# Side-chain chemistry at a minibinder interface with a Guyparkeria DUF3024 protein

The site on this DUF3024 domain-containing protein from Guyparkeria poses a mixed chemical problem. Nonpolar proline, leucine, methionine and phenylalanine side chains lie among arginines and acidic residues, so a binder has to cover oily surface while accommodating charges that are costly to remove from water. Every structure and binding outcome described here comes from computational prediction rather than measurement.

Target sequence: MAWNELDRRRAERQVADFVESRRPPVALREQLDIGYRLDGREIELFEFRRSMRGHRIEEDFARLVYVMSRSVWKLYWKPSGARWRRYSPMPEAARLEALLQEIDEDPNACFFG

Starting minibinder, 77 residues: MELEKRLLELAEQLRALPPGDPKAIELIQEFTAVGRELAAQPDFSDSPDAEFYENLFDGSSDMYKVLWEVARGLAKQ

Modelled complex:
């Protein structure tokens, strides 16, 4: 089945729920938080922190891209100081929640260190 | 100095703290407050140690990973 508006809404709900369940307590969110961006068929997960001097810093740690021709989600990670790289242990899955679970479990310390 | 010593002590306490320990909120809040106060000192930027303390705080060292591990442990409760 091709990608449609219902598919986009489902994907955003899944990632929004994932992010919300992983946010730190409200008391810490001025200093440390996580979020997502969705643009077309791409989802980026990012960490937020404030520097010692109080500057807002965002760092992307995961990128998920839906590939219509193959009906799969692809998963990328960002090694320290590098470009997006294919996440070799589980580079793709048919269902977004499978990749979100892999990110959450982080068995290879690629997303949360 | 007193602020530098306190920052290092808090870093050690955070590194030793089990995931999900309720003390994490207070320790992270104090760690950030001490770091901000240290950075606000008039001659901090001229100090030869400034880069060390900025790296300790801003997560370009292992301490950032410790802070995120502690915060993530709290979120999963």
């Amino acid at each position: 089945m091709a990608w449609n508006e219902l598919d986009r809404r489902r994907a955003e709900r899944q990632v929004a729920d994932f992010v919300e369940s992983r946010r730190p307590p409200v008391a810490l969110r001025e200093q440390l938080d996580i979020g997502y961006r969705l643009d077309g068929r791409e989802i980026e997960l990012f960490e937020f922190r404030r520097s010692m001097r109080g500057h807002r810093i965002e760092e992307d740690f995961a990128r998920l891209v839906y590939v219509m021709s193959r009906s799969v989600w692809k998963l990328y990670w960002k090694p320290s100081g590098a470009r997006w790289r294919r996440y070799s242990p589980m580079p793709e899955a048919a269902r977004l929640e499978a990749l979100l679970q892999e990110i959450d479990e982080d068995p290879n310390a690629c997303f949360f260190g | 100095m007193e602020l530098e010593k306190r920052l290092l002590e808090l870093a050690e306490q955070l590194r030793a703290l089990p995931p999900g320990d309720p003390k994490a909120i207070e320790l992270i809040q104090e760690f950030t407050a001490v770091g901000r106060e240290l950075a606000a000192q008039p001659d901090f930027s001229d100090s030869p140690d400034a880069e060390f303390y900025e790296n300790l705080f801003d997560g370009s060292s292992d301490m950032y990973k410790v802070l995120w591990e502690v915060a993530r442990g709290l979120a999963k409760q």

Binder helix 2 runs past target Pro25, Leu28 and Gln31. Its far end, the following loop and helix 3 surround target Met52, while helix 4 faces target Arg22, Leu32, Glu47, Arg49 and Phe112. All mutations are in the binder, and each mutant is built on and compared with the template, the best design so far.

## The Met52 pocket and the Arg22 edge of the target site

The first mutant combines Phe57Tyr in helix 3 with Ala75Leu in helix 4. The phenylalanine rests against target Ser51 and Met52, and the alanine against target Arg22. With both mutations present, the binder's predicted hold on the target stays about the same. Both new side chains keep the old partners, suggesting that the added hydroxyl and bulk find little to do. The starting design remains the template.

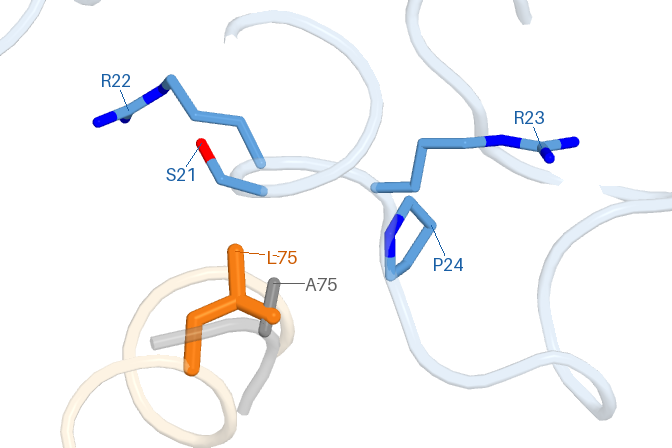
Ala75Leu beside target Ser21, Arg22, Arg23 and Pro24, with the old side chain gray, the new one orange and target residues blue. Only one of the repeated predictions is pictured each time, with dashes for its possible hydrogen bonds; some don't hold up in repeat predictions, and the text doesn't count them.

Thr32Ala shortens a helix 2 residue touching target Gln31, while Ser45Asp replaces a loop serine hydrogen-bonded to target Arg53. The computed outcome, relative to the template, is a gain. Ala32 still meets Gln31, Asp45 forms a salt bridge with Arg53, and binder Tyr53 joins the residues around target Met52. Charge pairing and a roomier fit beside Gln31 are both plausible causes, and this mutant cannot separate them. Both mutations are carried forward.

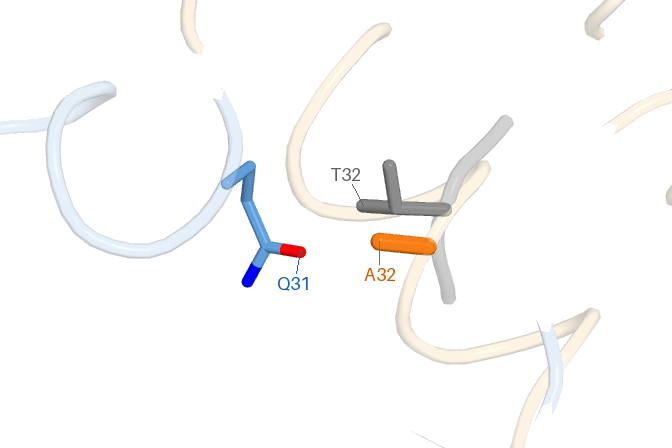
Thr32Ala beside target Gln31.

Ile25Val trims a helix 2 side chain lying against target Pro25 and Leu28, and Ala75Thr alters the contact with target Arg22. The predictions suggest that this mutant may well bind as tightly as the template. Val25 keeps Leu28 but loses Pro25, while Thr75 adds a hydrogen bond to the backbone of target Arg23. The two changes may offset each other, or both may be minor. Neither is kept.

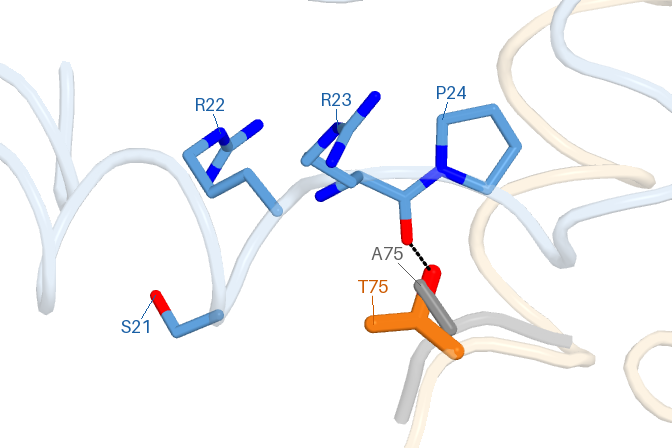
Ala75Thr with target Ser21, Arg22, Arg23 and Pro24.

Lys76Arg changes a residue near the end of helix 4 that has no lasting target contact. It is expected to leave the binder about equally potent at binding. Arg76 lies near target Arg22, a like charge that offers no favorable pairing, and the template keeps its lysine.

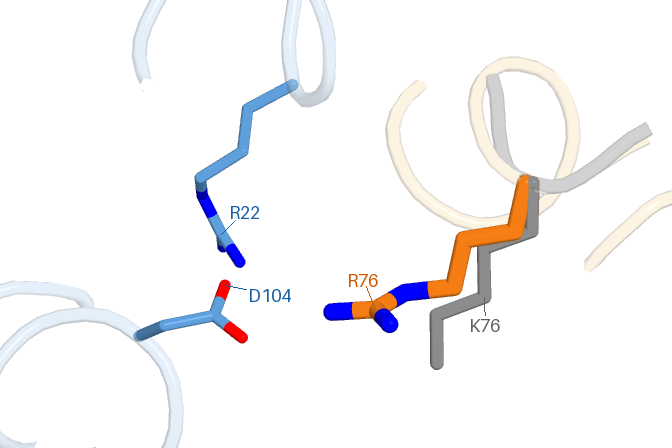
Lys76Arg with target Arg22 and Asp104.

## The faces of helices 2 and 4

Gln29Trp replaces a helix 2 residue hydrogen-bonded to the backbone of target Ala27. It comes with Ala71Met in helix 4, where the alanine only grazes target Pro24, Pro25, Leu28 and Leu32. Carrying both, the binder is predicted to bind worse than the template. Trp29 keeps the hydrogen bond and reaches target Glu30 and Gln31, and Met71 presses against Pro24 and Leu32. However, binder Ala32 loses Gln31 and binder Trp68 loses Pro24, so the larger side chains may be displacing existing contacts. The pair is dropped.

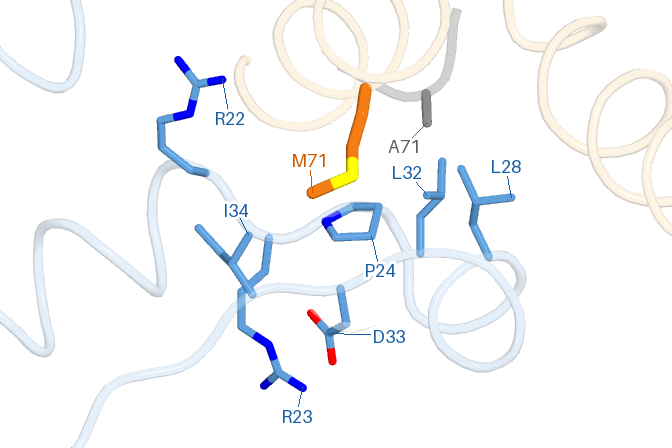
Ala71Met among target residues including Pro24, Leu28 and Leu32.

Tyr64Asp removes a helix 4 ring that lies against target Leu32 and Arg49 and hydrogen-bonds to target Glu47. If this mutation is made, the binder is expected to bind far worse. No reliable bound arrangement emerges, so new contacts cannot be assigned. A short carboxylate probably fails to cover the leucine and may repel Glu47. Tyr64 stays.

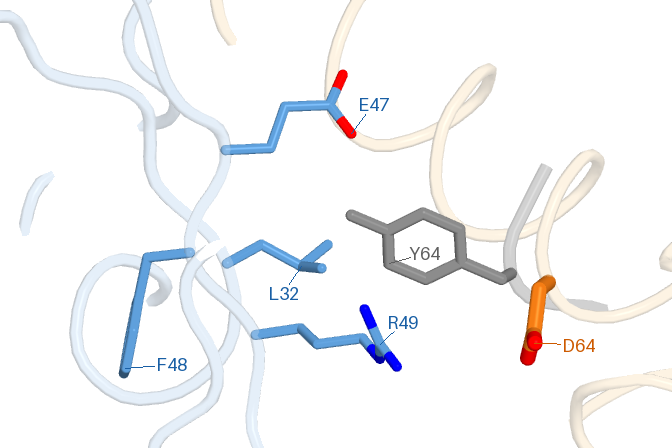
Tyr64Asp laid onto the template's pose, with target Leu32, Glu47, Phe48 and Arg49.

Lys23Arg and Ala32Val both fall in helix 2, where the lysine has no consistent partner and the alanine touches target Gln31. With these mutations present, the modelled hold loosens. Binder Arg23 also finds no partner, Val32 still touches Gln31, and binder Arg36 gains hydrogen bonds to target Gln31 and the Ser51 and Met52 backbones. These contacts do not explain the loss, although a branched valine may fit the site or the helix less comfortably than alanine. Neither mutation is retained.

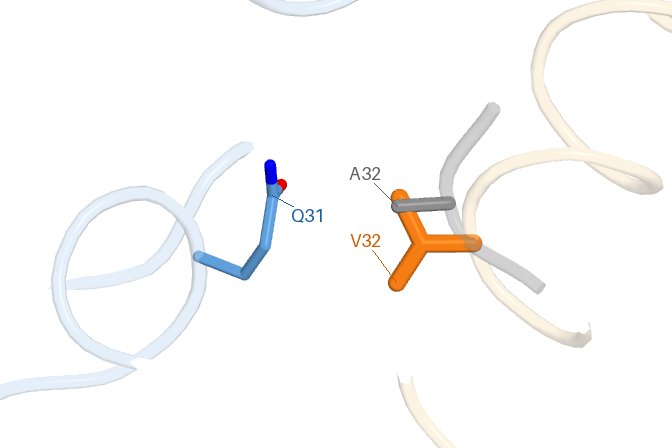
Ala32Val beside target Gln31.

Met1Asn, at the amino terminus, and Glu26Pro, in helix 2, replace residues that do not steadily engage the target. The predicted outcome against the template is a wash. Neither new residue engages it either, and the proline may be tolerated because it sits early in its helix. The template is unchanged.

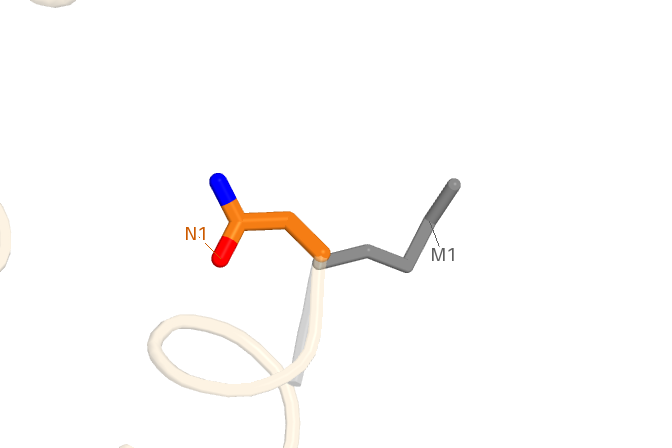
Met1Asn, with no target residue close enough to be drawn.

Ala71Trp puts a large indole where the alanine brushes target Pro24, Pro25, Leu28 and Leu32. Taken alone, it is predicted to make binding less tight. Trp71 contacts target Arg23, Pro24 and Pro25 and hydrogen-bonds to the Arg22 backbone, but binder Trp68 loses Pro24, and binder Tyr53 and Glu54 lose target Met52. Bulk here may shift the binder enough to disturb distant packing, which would also fit the loss with the Ala71Met mutant. Ala71 stays.

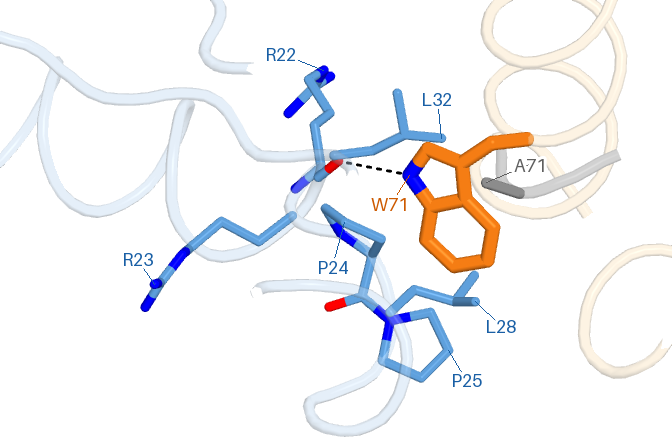
Ala71Trp with target Arg22, Arg23, Pro24, Pro25, Leu28 and Leu32.

## The surface around target Glu47 and Asp104

Asp62Glu and Trp68Arg both lie in helix 4. The aspartate has no regular target contact, whereas the tryptophan spans target Pro24, Leu32, Asp33, Ile34 and Glu47. Together, the mutations are predicted to render the binder more potent at binding. Arg68 forms a salt bridge with Glu47 and lies against target Phe112. Binder Lys65 also reaches target Gly113, and binder Arg72 hydrogen-bonds to the backbone of target Asp104, although binder Tyr64 loses its bond to Glu47. Since Glu62 remains unengaged, the new charge pair is the likelier cause, but it is not tested alone. Both mutations enter the template.

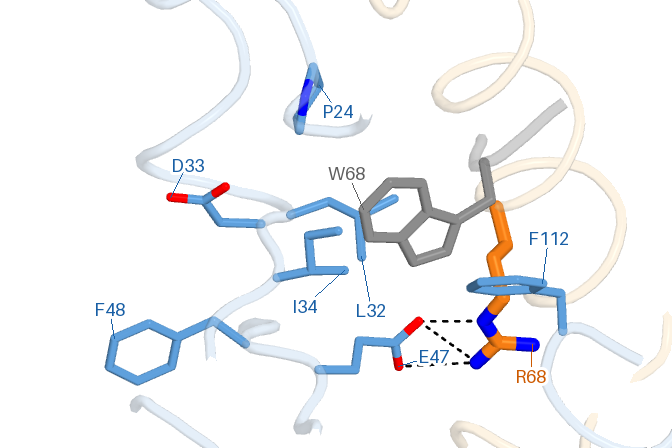
Trp68Arg among target residues including Pro24, Leu32, Glu47 and Phe112.

Lys76Arg returns on this template, where the lysine skims target Ser21, Arg22 and Arg23. Carrying it, the binder is computed to bind much like the template. Arg76 forms a salt bridge with target Asp104 but also approaches the positive Arg22, and binder Lys65 loses target Gly113. Attraction and repulsion may roughly cancel, and the mutation is not kept.

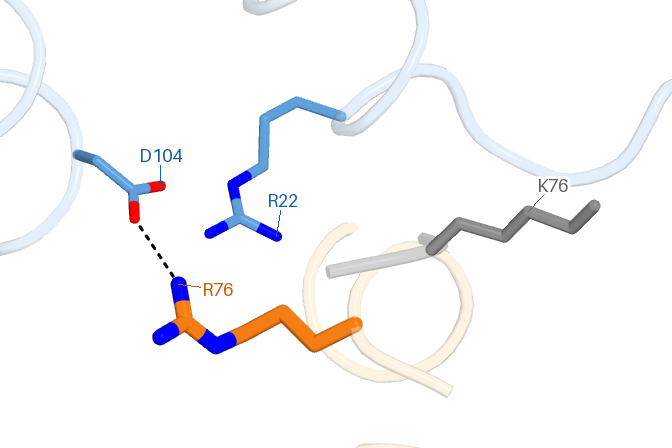
Lys76Arg with target Arg22 and Asp104, the old binder laid onto the new pose.

Ala32Leu enlarges the residue facing target Gln31, and Gly59Tyr replaces a loop glycine in faint contact with target Arg49. If both are made, the binder is expected to bind far worse. Leu32 retains Gln31 and Tyr59 meets target Glu47, Arg49 and Glu59, so the contacts alone do not account for the drop. Crowding at position 32 would agree with the valine mutant, but the loop may also need glycine's backbone freedom. Both mutations are discarded.

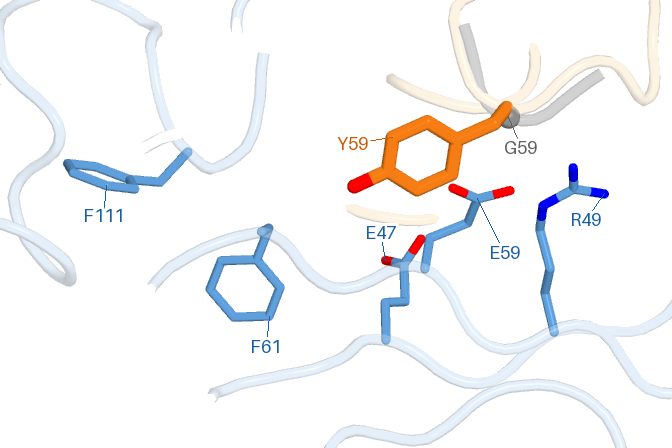
Gly59Tyr with target Glu47, Arg49, Glu59, Phe61 and Phe111.

## The patch around target Pro25

Ile25Glu introduces a charge where the isoleucine covers target Pro25 and Leu28. With it present, the binder's predicted grip loosens. Glu25 retains only Leu28, and binder Gln29 loses its hydrogen bond to target Ala27. Valine also gives up Pro25 without an evident penalty in its double mutant, so the likelier problem is a carboxylate against nonpolar surface. Ile25 stays.

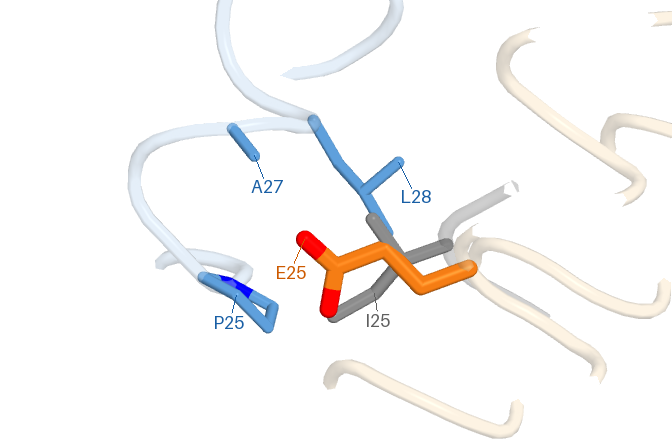
Ile25Glu with target Pro25, Ala27 and Leu28.

Leu74Asp changes the helix 4 leucine that also rests on target Pro25. The computed outcome, compared with the template, is a loss. Asp74 makes no stable contact, and binder Arg72 lets go of target Asp104 and Phe112. The leucine probably helps to seat this end of the helix through nonpolar contact, and it is retained.

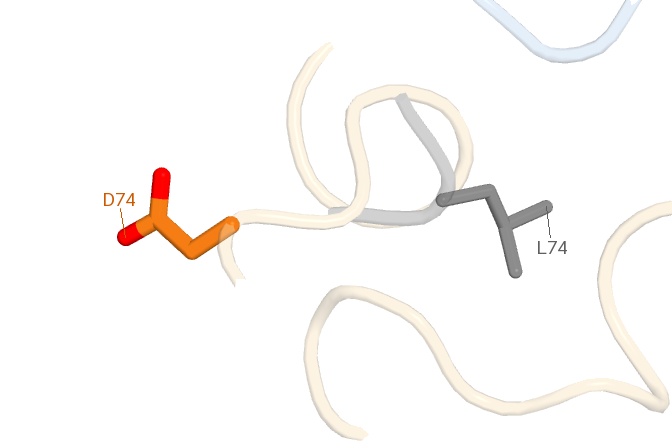
Leu74Asp, the old binder laid onto the new pose, with no target residue close enough to be drawn.

## Helix 4 and the pocket around target Met52

Phe57Ile removes the ring beside target Ser51 and Met52, while Tyr64Phe removes the hydroxyl from the ring against target Leu32 and Arg49. This mutant is predicted to bind far less tightly than the template. Ile57 keeps Met52 but loses Ser51, whereas Phe64 keeps its partners and adds target Glu47. Poorer enclosure of Met52 is a plausible cause, though the missing hydroxyl may also matter. Neither mutation is kept.

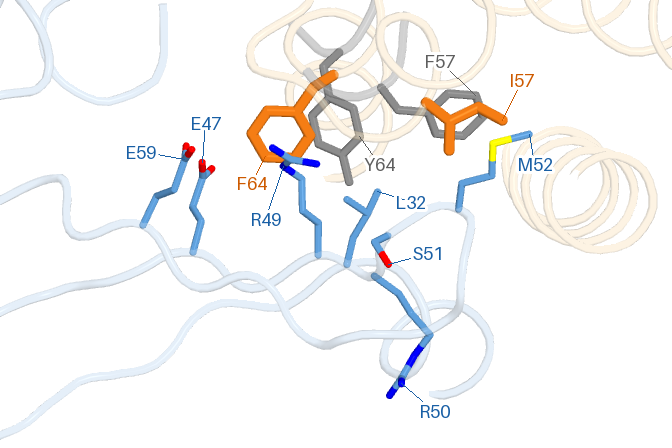
Tyr64Phe and Phe57Ile with target residues including Leu32, Glu47, Arg49, Ser51 and Met52.

Phe44Trp enlarges a loop residue touching target Met52, and Ala71Leu replaces the alanine lightly contacting target Pro24, Leu28 and Leu32. The pair is expected to render the binder far less potent at binding. Trp44 still meets Met52 and Leu71 sits against Pro24 and Leu32, but binder Leu74 loses target Pro25 and binder Gln29 loses its bond to target Ala27. Bulk at position 71 again seems to unseat other contacts, although the tryptophan may share responsibility. The template stands.

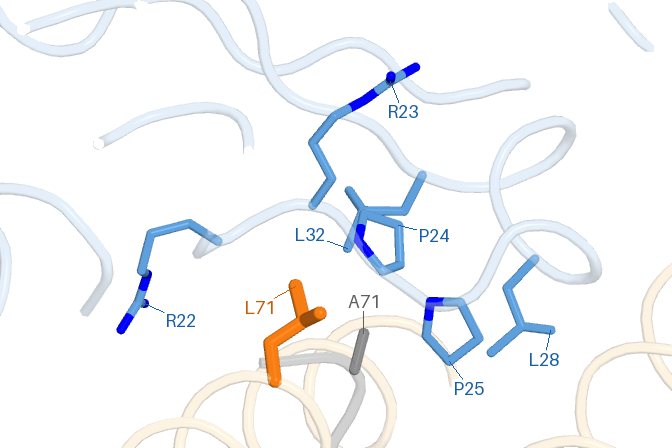
Ala71Leu with target Arg22, Arg23, Pro24, Pro25, Leu28 and Leu32.

Val70His changes a helix 4 residue with no persistent target contact. Carrying it, the binder is predicted to bind better than the template. His70 has no persistent contact either, and binder Arg68 loses some packing against target Glu47 while keeping the salt bridge. The contacts do not explain the gain, which might arise within the binder itself. The mutation is kept.

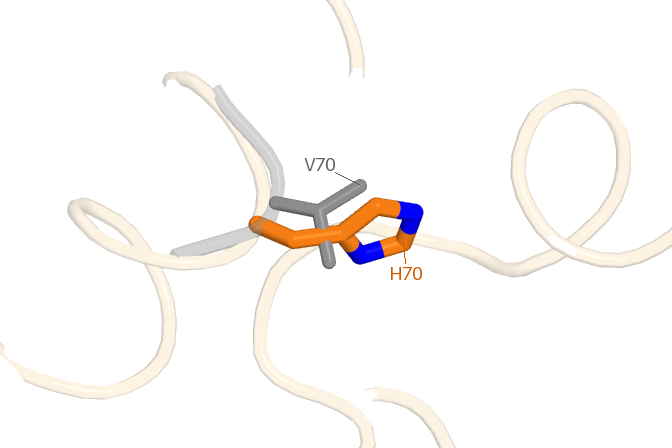
Val70His, with no target residue close enough to be drawn.

## The whole interface

The best design overall carries Thr32Ala, Ser45Asp, Asp62Glu, Trp68Arg and Val70His. It is predicted to bind far better than the starting design, and its interface is modelled with confidence.

Final sequence: MELEKRLLELAEQLRALPPGDPKAIELIQEFAAVGRELAAQPDFDDSPDAEFYENLFDGSSEMYKVLREHARGLAKQ

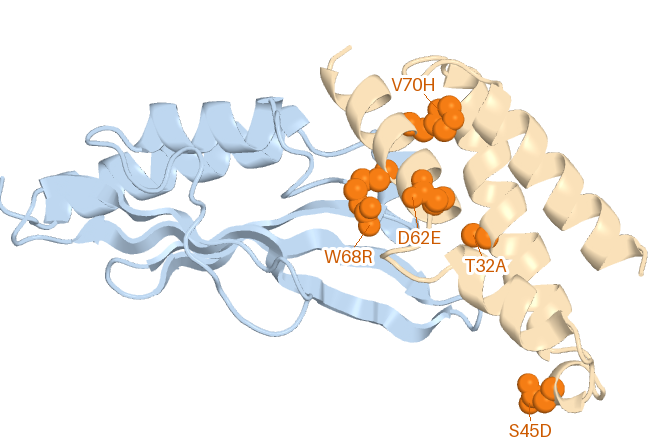
The final complex, with the target pale blue, the binder pale orange and side chains that differ from the start as orange spheres.

The predictions favor nonpolar cover over the target's nonpolar patches. Binder Ile25, Ile28 and Leu74 shield the patch formed by target Pro25 and Leu28, and binder Tyr64 lays its ring against target Leu32 and Arg49. Acidic replacements at 25, 64 or 74 each weaken predicted binding. Binder Leu38, Ala39, Phe44, Tyr53, Glu54 and Phe57 surround target Met52. A ring at 57 appears preferable and phenylalanine is the safer choice at 44, though both inferences come from double mutants.

Around these patches, the predictions favor opposite charges, with binder Asp45 and Glu54 meeting target Arg53 and binder Arg68 meeting target Glu47. Histidine is favored at binder position 70, for reasons that remain unclear. Added bulk is best avoided at binder Ala71 and probably at Ala32 and Gly59, which are changed only alongside other residues. Larger side chains at these positions can touch more of the target, yet every mutant that enlarges them is predicted to bind worse.